# Designing an antibody Fv against a DUF1844 protein

A tyrosine sits beside a glutamate on the helical face of this target, a bacterial DUF1844 domain-containing protein. The binder was an antibody Fv, with VH and VL each numbered sequentially rather than by an antibody scheme. Nothing here was measured: the structures were predicted, and each effect came from comparing the modelled interfaces.

Target: MEKHTTEPLDYPQVNFTNFVISLSTSALFQFGDFPEYEGGKAEKNLPAAKQTIDILDMLNEKTKGNLDQNEASLIQGVLYELKMRYVKEKV

Starting design: VH: EVKLVESGGGLVKPGGSLKLSCAASGFNTNLARMSWVRQTPEKRLEWVATIGLLALGVYSLDSVKGRFTFFRDNARNTLYLQMSSLRSEDTAMYFCSRDEPPPGLDYWGQGTLVTVSS VL: DVLMTQTPLSLPVGLGDQASISCRSSQSLLHEDIDIKLEWYLQKPGQSPKLLIYKDSNLQSGVPDRFSGSGSGTDFTLKISRVEAEDLGVYYCFQHYGYTSTFGGGTKLEIK

Computed backbone of the complex, before any changes:
Amino acid sequence: MEKHTTEPLDYPQVNFTNFVISLSTSALFQFGDFPEYEGGKAEKNLPAAKQTIDILDMLNEKTKGNLDQNEASLIQGVLYELKMRYVKEKV
Amino acid sequence: EVKLVESGGGLVKPGGSLKLSCAASGFNTNLARMSWVRQTPEKRLEWVATIGLLALGVYSLDSVKGRFTFFRDNARNTLYLQMSSLRSEDTAMYFCSRDEPPPGLDYWGQGTLVTVSS
Amino acid sequence: DVLMTQTPLSLPVGLGDQASISCRSSQSLLHEDIDIKLEWYLQKPGQSPKLLIYKDSNLQSGVPDRFSGSGSGTDFTLKISRVEAEDLGVYYCFQHYGYTSTFGGGTKLEIK
Repeated sequence: MEKHTTEPLDYPQVNFTNFVISLSTSALFQFGDFPEYEGGKAEKNLPAAKQTIDILDMLNEKTKGNLDQNEASLIQGVLYELKMRYVKEKV
Repeated sequence: EVKLVESGGGLVKPGGSLKLSCAASGFNTNLARMSWVRQTPEKRLEWVATIGLLALGVYSLDSVKGRFTFFRDNARNTLYLQMSSLRSEDTAMYFCSRDEPPPGLDYWGQGTLVTVSS
Repeated sequence: DVLMTQTPLSLPVGLGDQASISCRSSQSLLHEDIDIKLEWYLQKPGQSPKLLIYKDSNLQSGVPDRFSGSGSGTDFTLKISRVEAEDLGVYYCFQHYGYTSTFGGGTKLEIK
């Protein structure tokens, strides 16, 4: 059975995984991958991207010992990718 | 059990197009870093591209930029490599691999052969 | 791009001999901002490449301890203490440099 929430439409469940994915999506916008709104231009905001990475670093540290294997693997993978992307964008 | 199966290779003329597939099982490709590596007829290995988990980064050889597009179909757990404007130097066996640093390219498919010839 | 140069290109050995394969990078893999690592792969005839060594010196699961990796910076070495028939094939070094990656040209290990 497909779930269509009654209201509001299809908000994601609140959990660690969805929060980390949400932050990674914010980083993509900050790297300039998508316009922030229809008709707008995608623009890089490297300081904001760095801040998002720092937030994820802080979350990874504060949650040490409290994540299951999938959660730990996810945030570490996201951090690896965003840090690599940040290095590329600085050059 | 992790398995990767490439398909879609074939013979194509210069300037032509092909779409390669990498069907994965045993893990979710959207939550993994995935790479394409090709092996030339001279047996040289050449990294072609990497797509990060959640598509957070996509990286490729300069020589394929603008000609090759890399993407996932999450519903099919399959990577695609859309090739266009193919050149003779693109002739190779194309492998997909899971790229987990560490340890690295830890699972490889069997490869699919692309031959670009007039 | 970082060029990886392997020597020798061909290495004939006798079974039970020690073998040593060198890989040199055009730039140091020691980097302030990126944790760049060197990997070694073996491709046996008719097979896909197989990871042997990662992070310069760590053995991948299932790899015999007669294999060892060493080196840092620009110079890296793969050693086999006692070559067995199953070790024959082409060895490749591989580096990740942030957002690009490069294989060495390969070293064919073969019976003399």

Binder residues always carry VH or VL, and all others are the target's. Each variant was built on the best design so far, the template, and compared with it.

## The loops facing Glu81 and Lys88

The first variant combined VH L53R and VL Y99H. VH Leu53 had rested against Gly77, Val78 and Glu81, and VL Tyr99 against Lys88 and Val91. The pair seemed to hurt predicted binding badly. No reliable pose emerged, so the damage could not be assigned to either change.

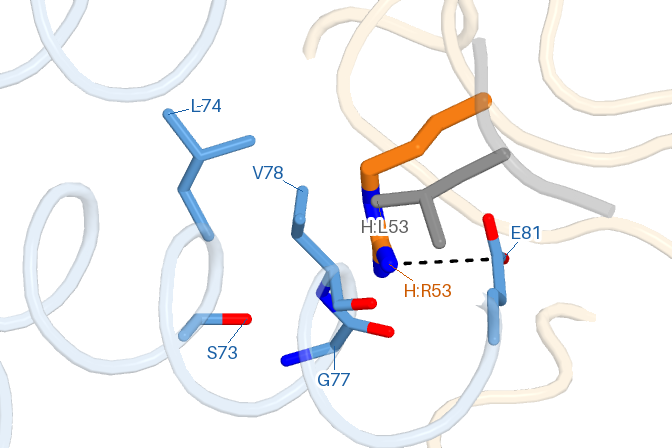
VH L53R near Gly77, Val78 and Glu81, with the old side chain gray, the new one orange and target residues blue. Each close-up shows one of several predicted models, with close polar atoms joined by dashes; only those that persist from model to model count as bonds in the text.

VH L31I altered a leucine that only grazed Leu74, while VL Y99Q removed the ring lying against Lys88 and Val91. This binder was predicted to engage the target far less tightly than the template. It also lacked a dependable pose, and suspicion fell on the shared loss of VL Tyr99.

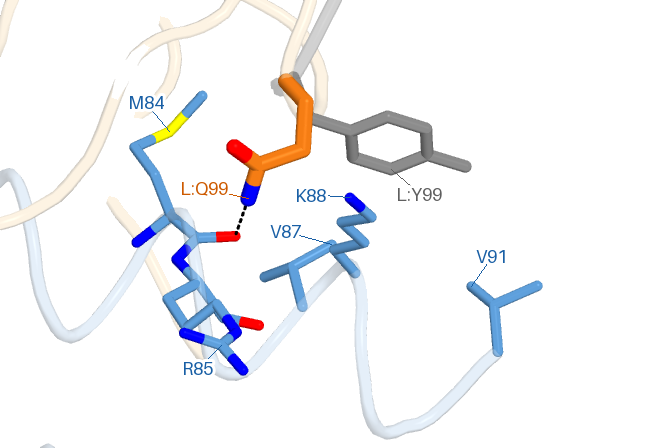
VL Y99Q with Met84, Lys88 and Val91.

Next, VH L53E replaced the leucine over Gly77, Val78 and Glu81, and VH P101S replaced a proline touching Tyr80. For modelled binding, the pair was about neutral. VH Glu53 met Leu74 and Gly77 but sat close to the like-charged Glu81, and VH Ser101 merely brushed Gln76. New contacts elsewhere, including VH Leu54 with Ile21, may have offset those costs.

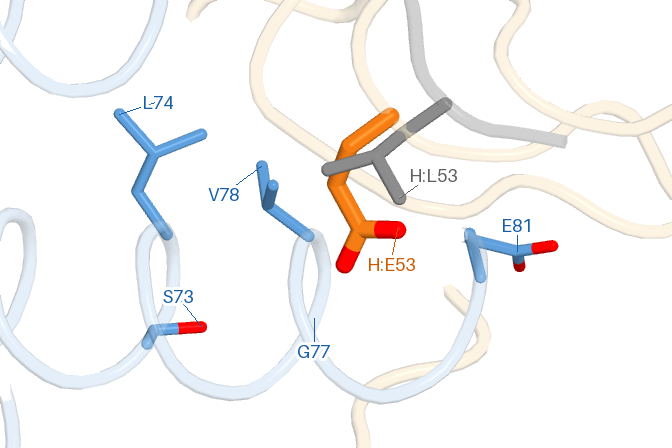
VH L53E with Leu74, Gly77 and Glu81.

VH Y59R took a ring away from Met84 and Lys88, and VL D33F changed an aspartate at the fringe of Val87. Predicted affinity fell steeply. The complex had no trustworthy arrangement, so repulsion between the new arginine and Lys88 remained only a guess.

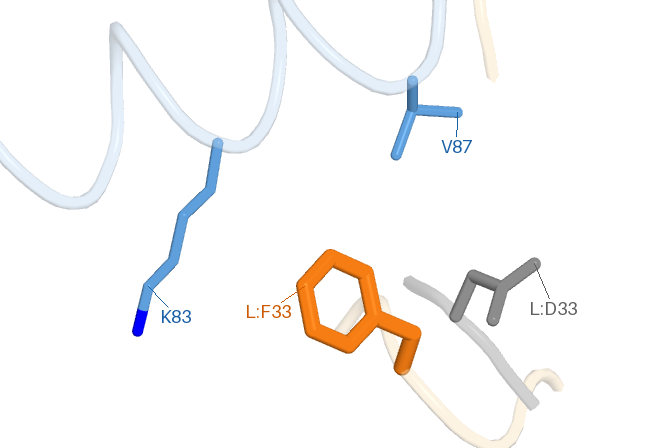
VL D33F near Lys83 and Val87, with the variant laid onto the earlier pose.

VH Y59W enlarged that same ring, alongside VL G98R at a glycine skimming Met84. The result was poorer predicted binding. The tryptophan kept the tyrosine's partners and added Arg85, while the arginine made only glancing contact. However, VH Leu56 lost Leu82 and its backbone hydrogen bond to Arg85, so the added bulk may have shifted the loop.

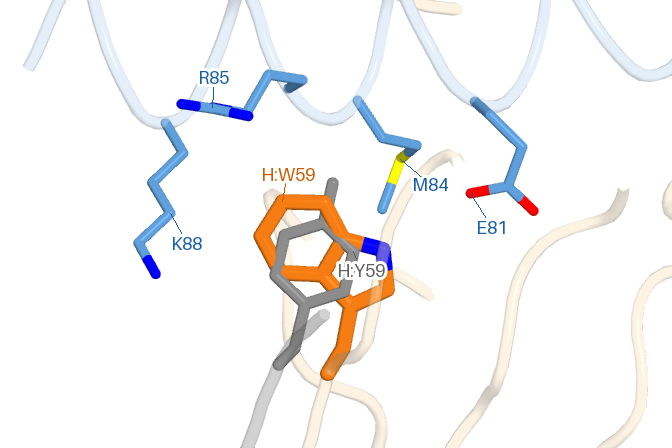
VH Y59W with Met84, Arg85 and Lys88.

VH R33H replaced an arginine that lay against Tyr80 and formed a salt bridge with Glu81, while VL Y99L replaced the tyrosine by Lys88 and Val91. This was probably a much worse binder, by the prediction. No convincing pose remained. Histidine, being shorter and mostly uncharged, would be a poor partner for Glu81, though the VL change could also have been responsible.

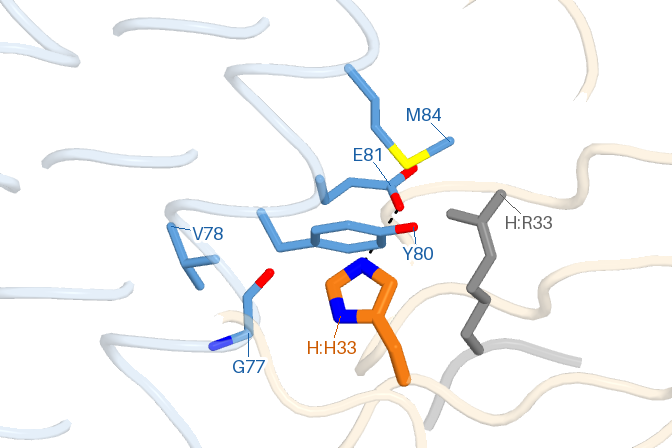
VH R33H with Tyr80 and Glu81.

## The surface from Ile21 to Met84

VH L31Y changed the leucine at the edge of Leu74, and VH L53A shortened the one over Gly77, Val78 and Glu81. Together they seemed to help predicted binding greatly, and this variant became the template. VH Tyr31 reached Thr17, Asn70 and Leu74, with a backbone-to-backbone hydrogen bond to Leu74, while VH Ala53 touched only Gly77. The backbone at VH Gly26 and VH Asn28 gained hydrogen bonds to Gln69 and Asn70, respectively, although VH Leu56 lost some contacts.

Glycine leaves a shallow spot on a helix, and a small residue opposite Gly77 may have let the loops settle closer while the tyrosine covered more surface. Neither change was tested alone.

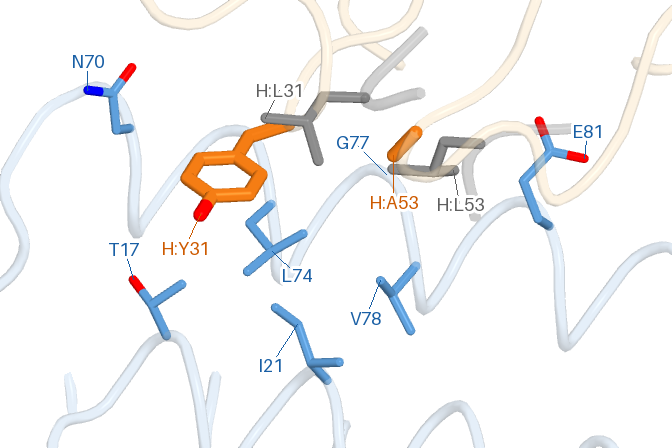
VH L53A and VH L31Y with Thr17, Asn70, Leu74 and Gly77.

VH L54D changed a leucine now nestled against Ile21 and Leu74, and VH P102V changed a proline just reaching Gln76. This binder was expected to hold the target less tightly than the template. The valine stayed peripheral, and the aspartate kept only faint contact with Ile21. A charged group probably suited this greasy patch poorly.

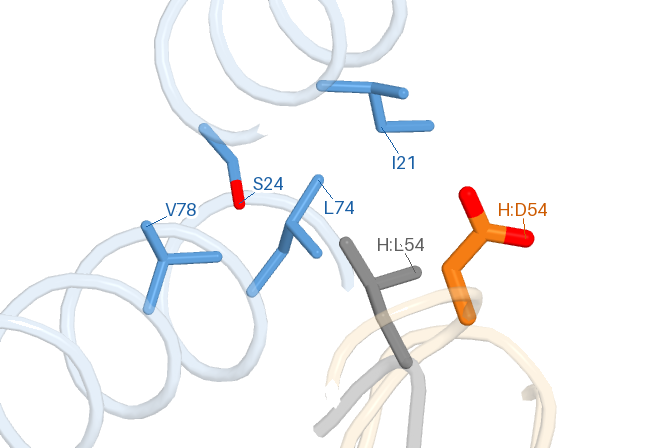
VH L54D with Ile21 and Leu74.

VH G52S added a side chain at a glycine skirting Glu81. With it came VL Y99R, at a tyrosine that now leaned on Met84 and hydrogen-bonded to its backbone. The pair was highly detrimental to modelled binding. The serine bonded to Glu81, but the arginine lay near the like-charged Lys88, and the backbone hydrogen bonds from VH CDR1 disappeared. Losing the ring, compounded by repulsion, may have disturbed the whole pose.

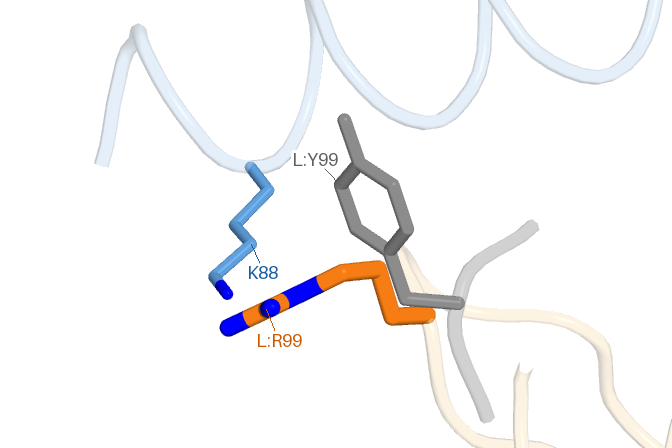
VL Y99R beside Lys88, with the old binder laid onto the new pose.

VH G52E and VL G98Q replaced glycines, the first bordering Glu81 and the second Tyr80 and Met84. Computed affinity dropped sharply. Without a credible pose the cause stayed open, though crowding and an acid beside Glu81 were both plausible.

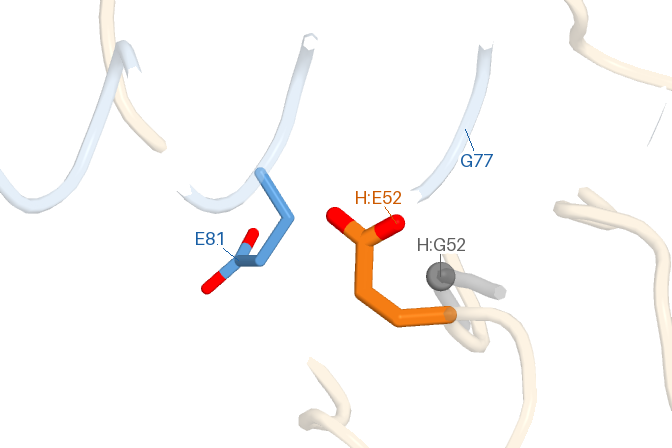
VH G52E near Gly77 and Glu81.

VH A32D altered an alanine barely reaching Ser73, and VH L54M altered the leucine on Ile21 and Leu74. Predicted binding came out much poorer. Both new residues kept their predecessors' contacts, but VH Tyr31 lost Thr17, and the backbone hydrogen bonds to Asn70 and Leu74 went. The cost appeared indirect, perhaps from a shift in VH CDR1.

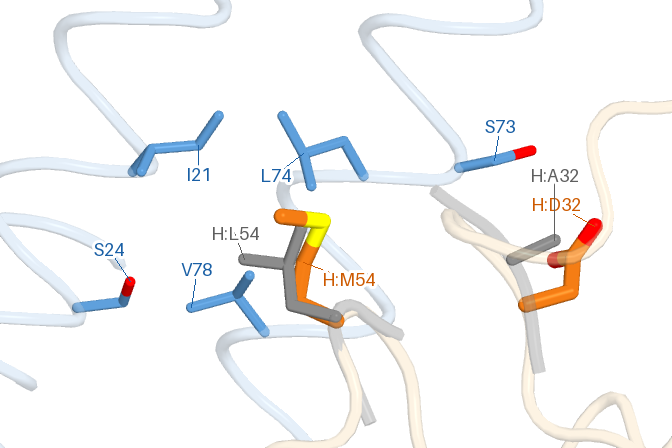
VH L54M and VH A32D with Ile21, Ser73 and Leu74.

VH Y31V removed the ring spanning Thr17, Asn70 and Leu74, and VL Y99N removed the one on Met84. The prediction pointed to a far weaker binder. The valine kept Asn70 and Leu74 but lost Thr17 and the backbone hydrogen bond, while the asparagine scarcely reached Met84 and Lys88. Both were probably too small to cover what the tyrosines had.

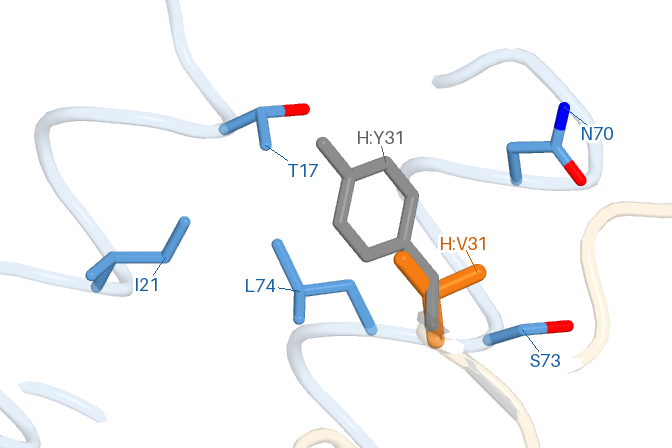
VH Y31V with Thr17, Asn70 and Leu74.

## The loops around Asn70 and Tyr80

VH N28I changed a residue whose backbone bonded to Asn70, and VH P103V changed one with no lasting target contact. The pair seemed to help predicted binding and was carried forward as the template. The isoleucine kept the bond, which needed no particular side chain, and also packed against Asn70. VH Leu54 gained Val78. The extra packing was a plausible cause, although the valine, still off the target, could have reshaped its loop.

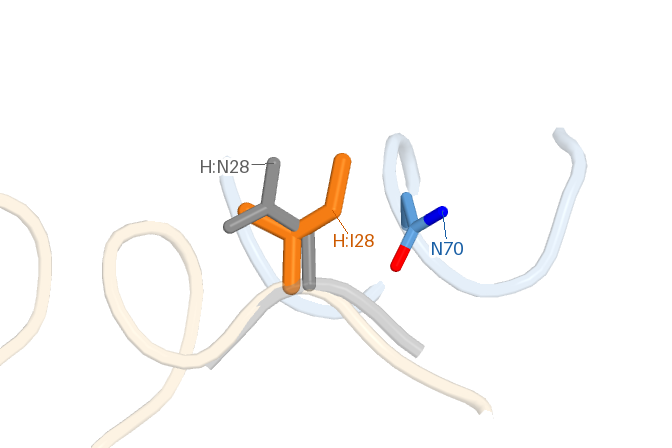
VH N28I with Asn70.

VH F27N replaced a phenylalanine on the margin of Gln69 and Asn70, and VL Y99V replaced the tyrosine on Met84. The modelled binder gripped far less tightly than the template. The asparagine hydrogen-bonded to Gln69, and the valine met Arg85 and Lys88 instead of Met84. Meanwhile VH Ile28 lost its packing on Asn70, and VH Leu56 lost Val78 and Glu81. New polar contacts apparently could not repay that loss.

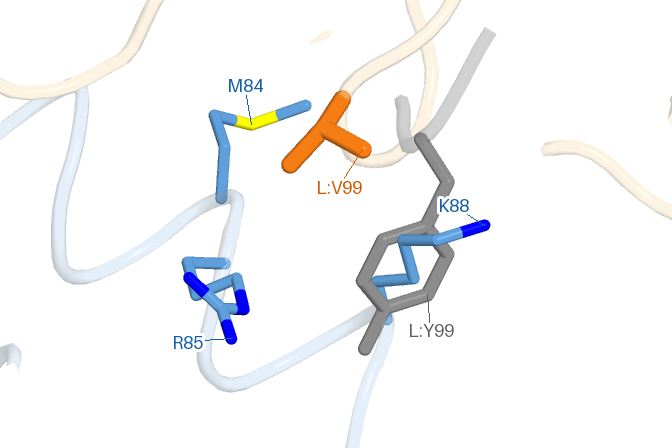
VL Y99V with Met84, Arg85 and Lys88, with the old binder laid onto the new pose.

VH R98Y changed an arginine that hardly reached Gln69, and VH P101Q changed the proline against Tyr80. For predicted binding, this made little difference. The tyrosine stayed marginal and the glutamine still met Tyr80. As with the earlier serine, proline appeared dispensable at VH 101.

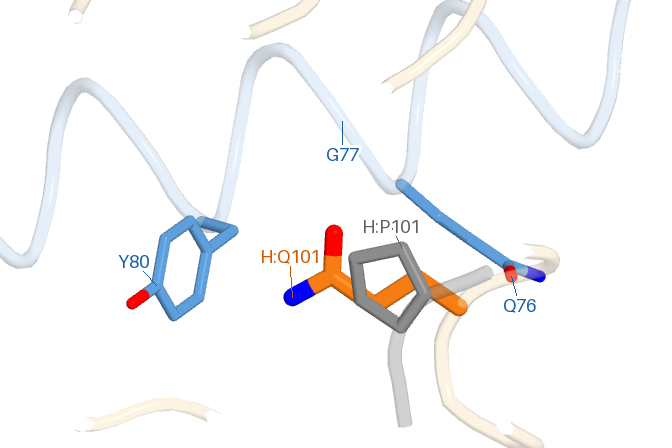
VH P101Q with Tyr80.

VH A32N altered an alanine by now without steady contact, and VH P102Y altered the proline brushing Gln76. Expected affinity went up, making this the new template. VH Tyr102 packed against Tyr80, while the asparagine only skimmed Ser73. VH Leu56 regained Leu82, and VH Tyr31 let go of Thr17. Contact between the aromatic rings was the likeliest benefit, though it was not isolated.

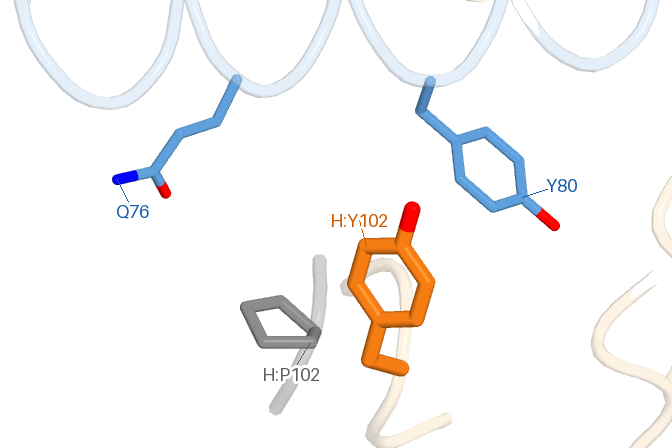
VH P102Y with Gln76 and Tyr80.

VH Y31V took the ring off Asn70, Ser73 and Leu74, while VH G57Y added one at a glycine bordering Glu81. Predicted binding was far poorer. No firm pose was found. The outcome matched the earlier valine at VH 31, but bulk replacing the glycine could also have been to blame.

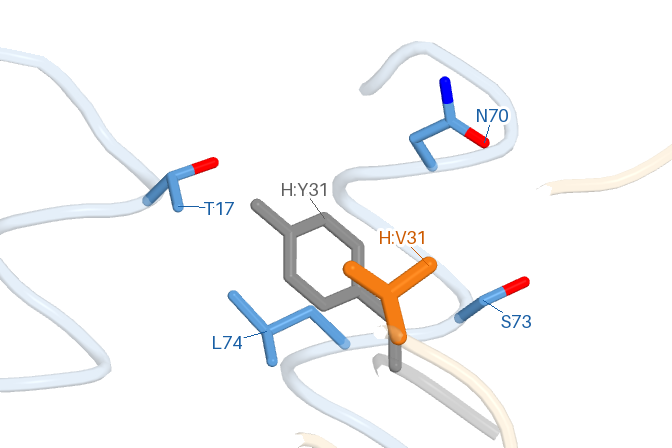
VH Y31V with Asn70, Ser73 and Leu74.

## The interface as a whole

The best design carried VH N28I, L31Y, A32N, L53A, P102Y and P103V, with VL unchanged. It had a confidently modelled interface and was predicted to bind far better than the start.

Final design: VH: EVKLVESGGGLVKPGGSLKLSCAASGFITNYNRMSWVRQTPEKRLEWVATIGALALGVYSLDSVKGRFTFFRDNARNTLYLQMSSLRSEDTAMYFCSRDEPYVGLDYWGQGTLVTVSS VL: DVLMTQTPLSLPVGLGDQASISCRSSQSLLHEDIDIKLEWYLQKPGQSPKLLIYKDSNLQSGVPDRFSGSGSGTDFTLKISRVEAEDLGVYYCFQHYGYTSTFGGGTKLEIK

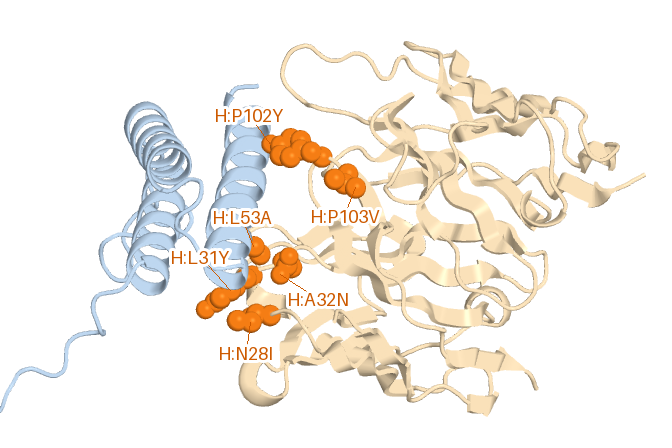
The final complex, with the target pale blue, the binder pale orange and the changed side chains as orange spheres.

The predictions favored broad packing along the helices, with each preference inferred from paired changes. At one end, that meant isoleucine at VH 28 against Asn70 and tyrosine at VH 31 across Asn70, Ser73 and Leu74. In the middle, it meant a small residue at VH 53 over Gly77, with leucines at VH 54 and VH 56 covering Ile21, Leu28, Leu74, Val78 and Leu82. Tyr80 suited an aromatic at VH 102, while VH 101 was tolerant.

Opposite charges met where VH Arg33 paired with Glu81 and VL Asp33 with Lys90. VL Ile34 covered Met84 and Val87, and VL Tyr99 lay on Met84 and Lys88 while bonding to the Met84 backbone. Every variant lacking that tyrosine fared far worse.

The predictions argued against replacing VL Tyr99 or shrinking VH Tyr31, and against putting an acid by Ile21 or a positive charge by Lys88. They also disfavored adding side chains at the glycines in VH 52, VH 57 and VL 98.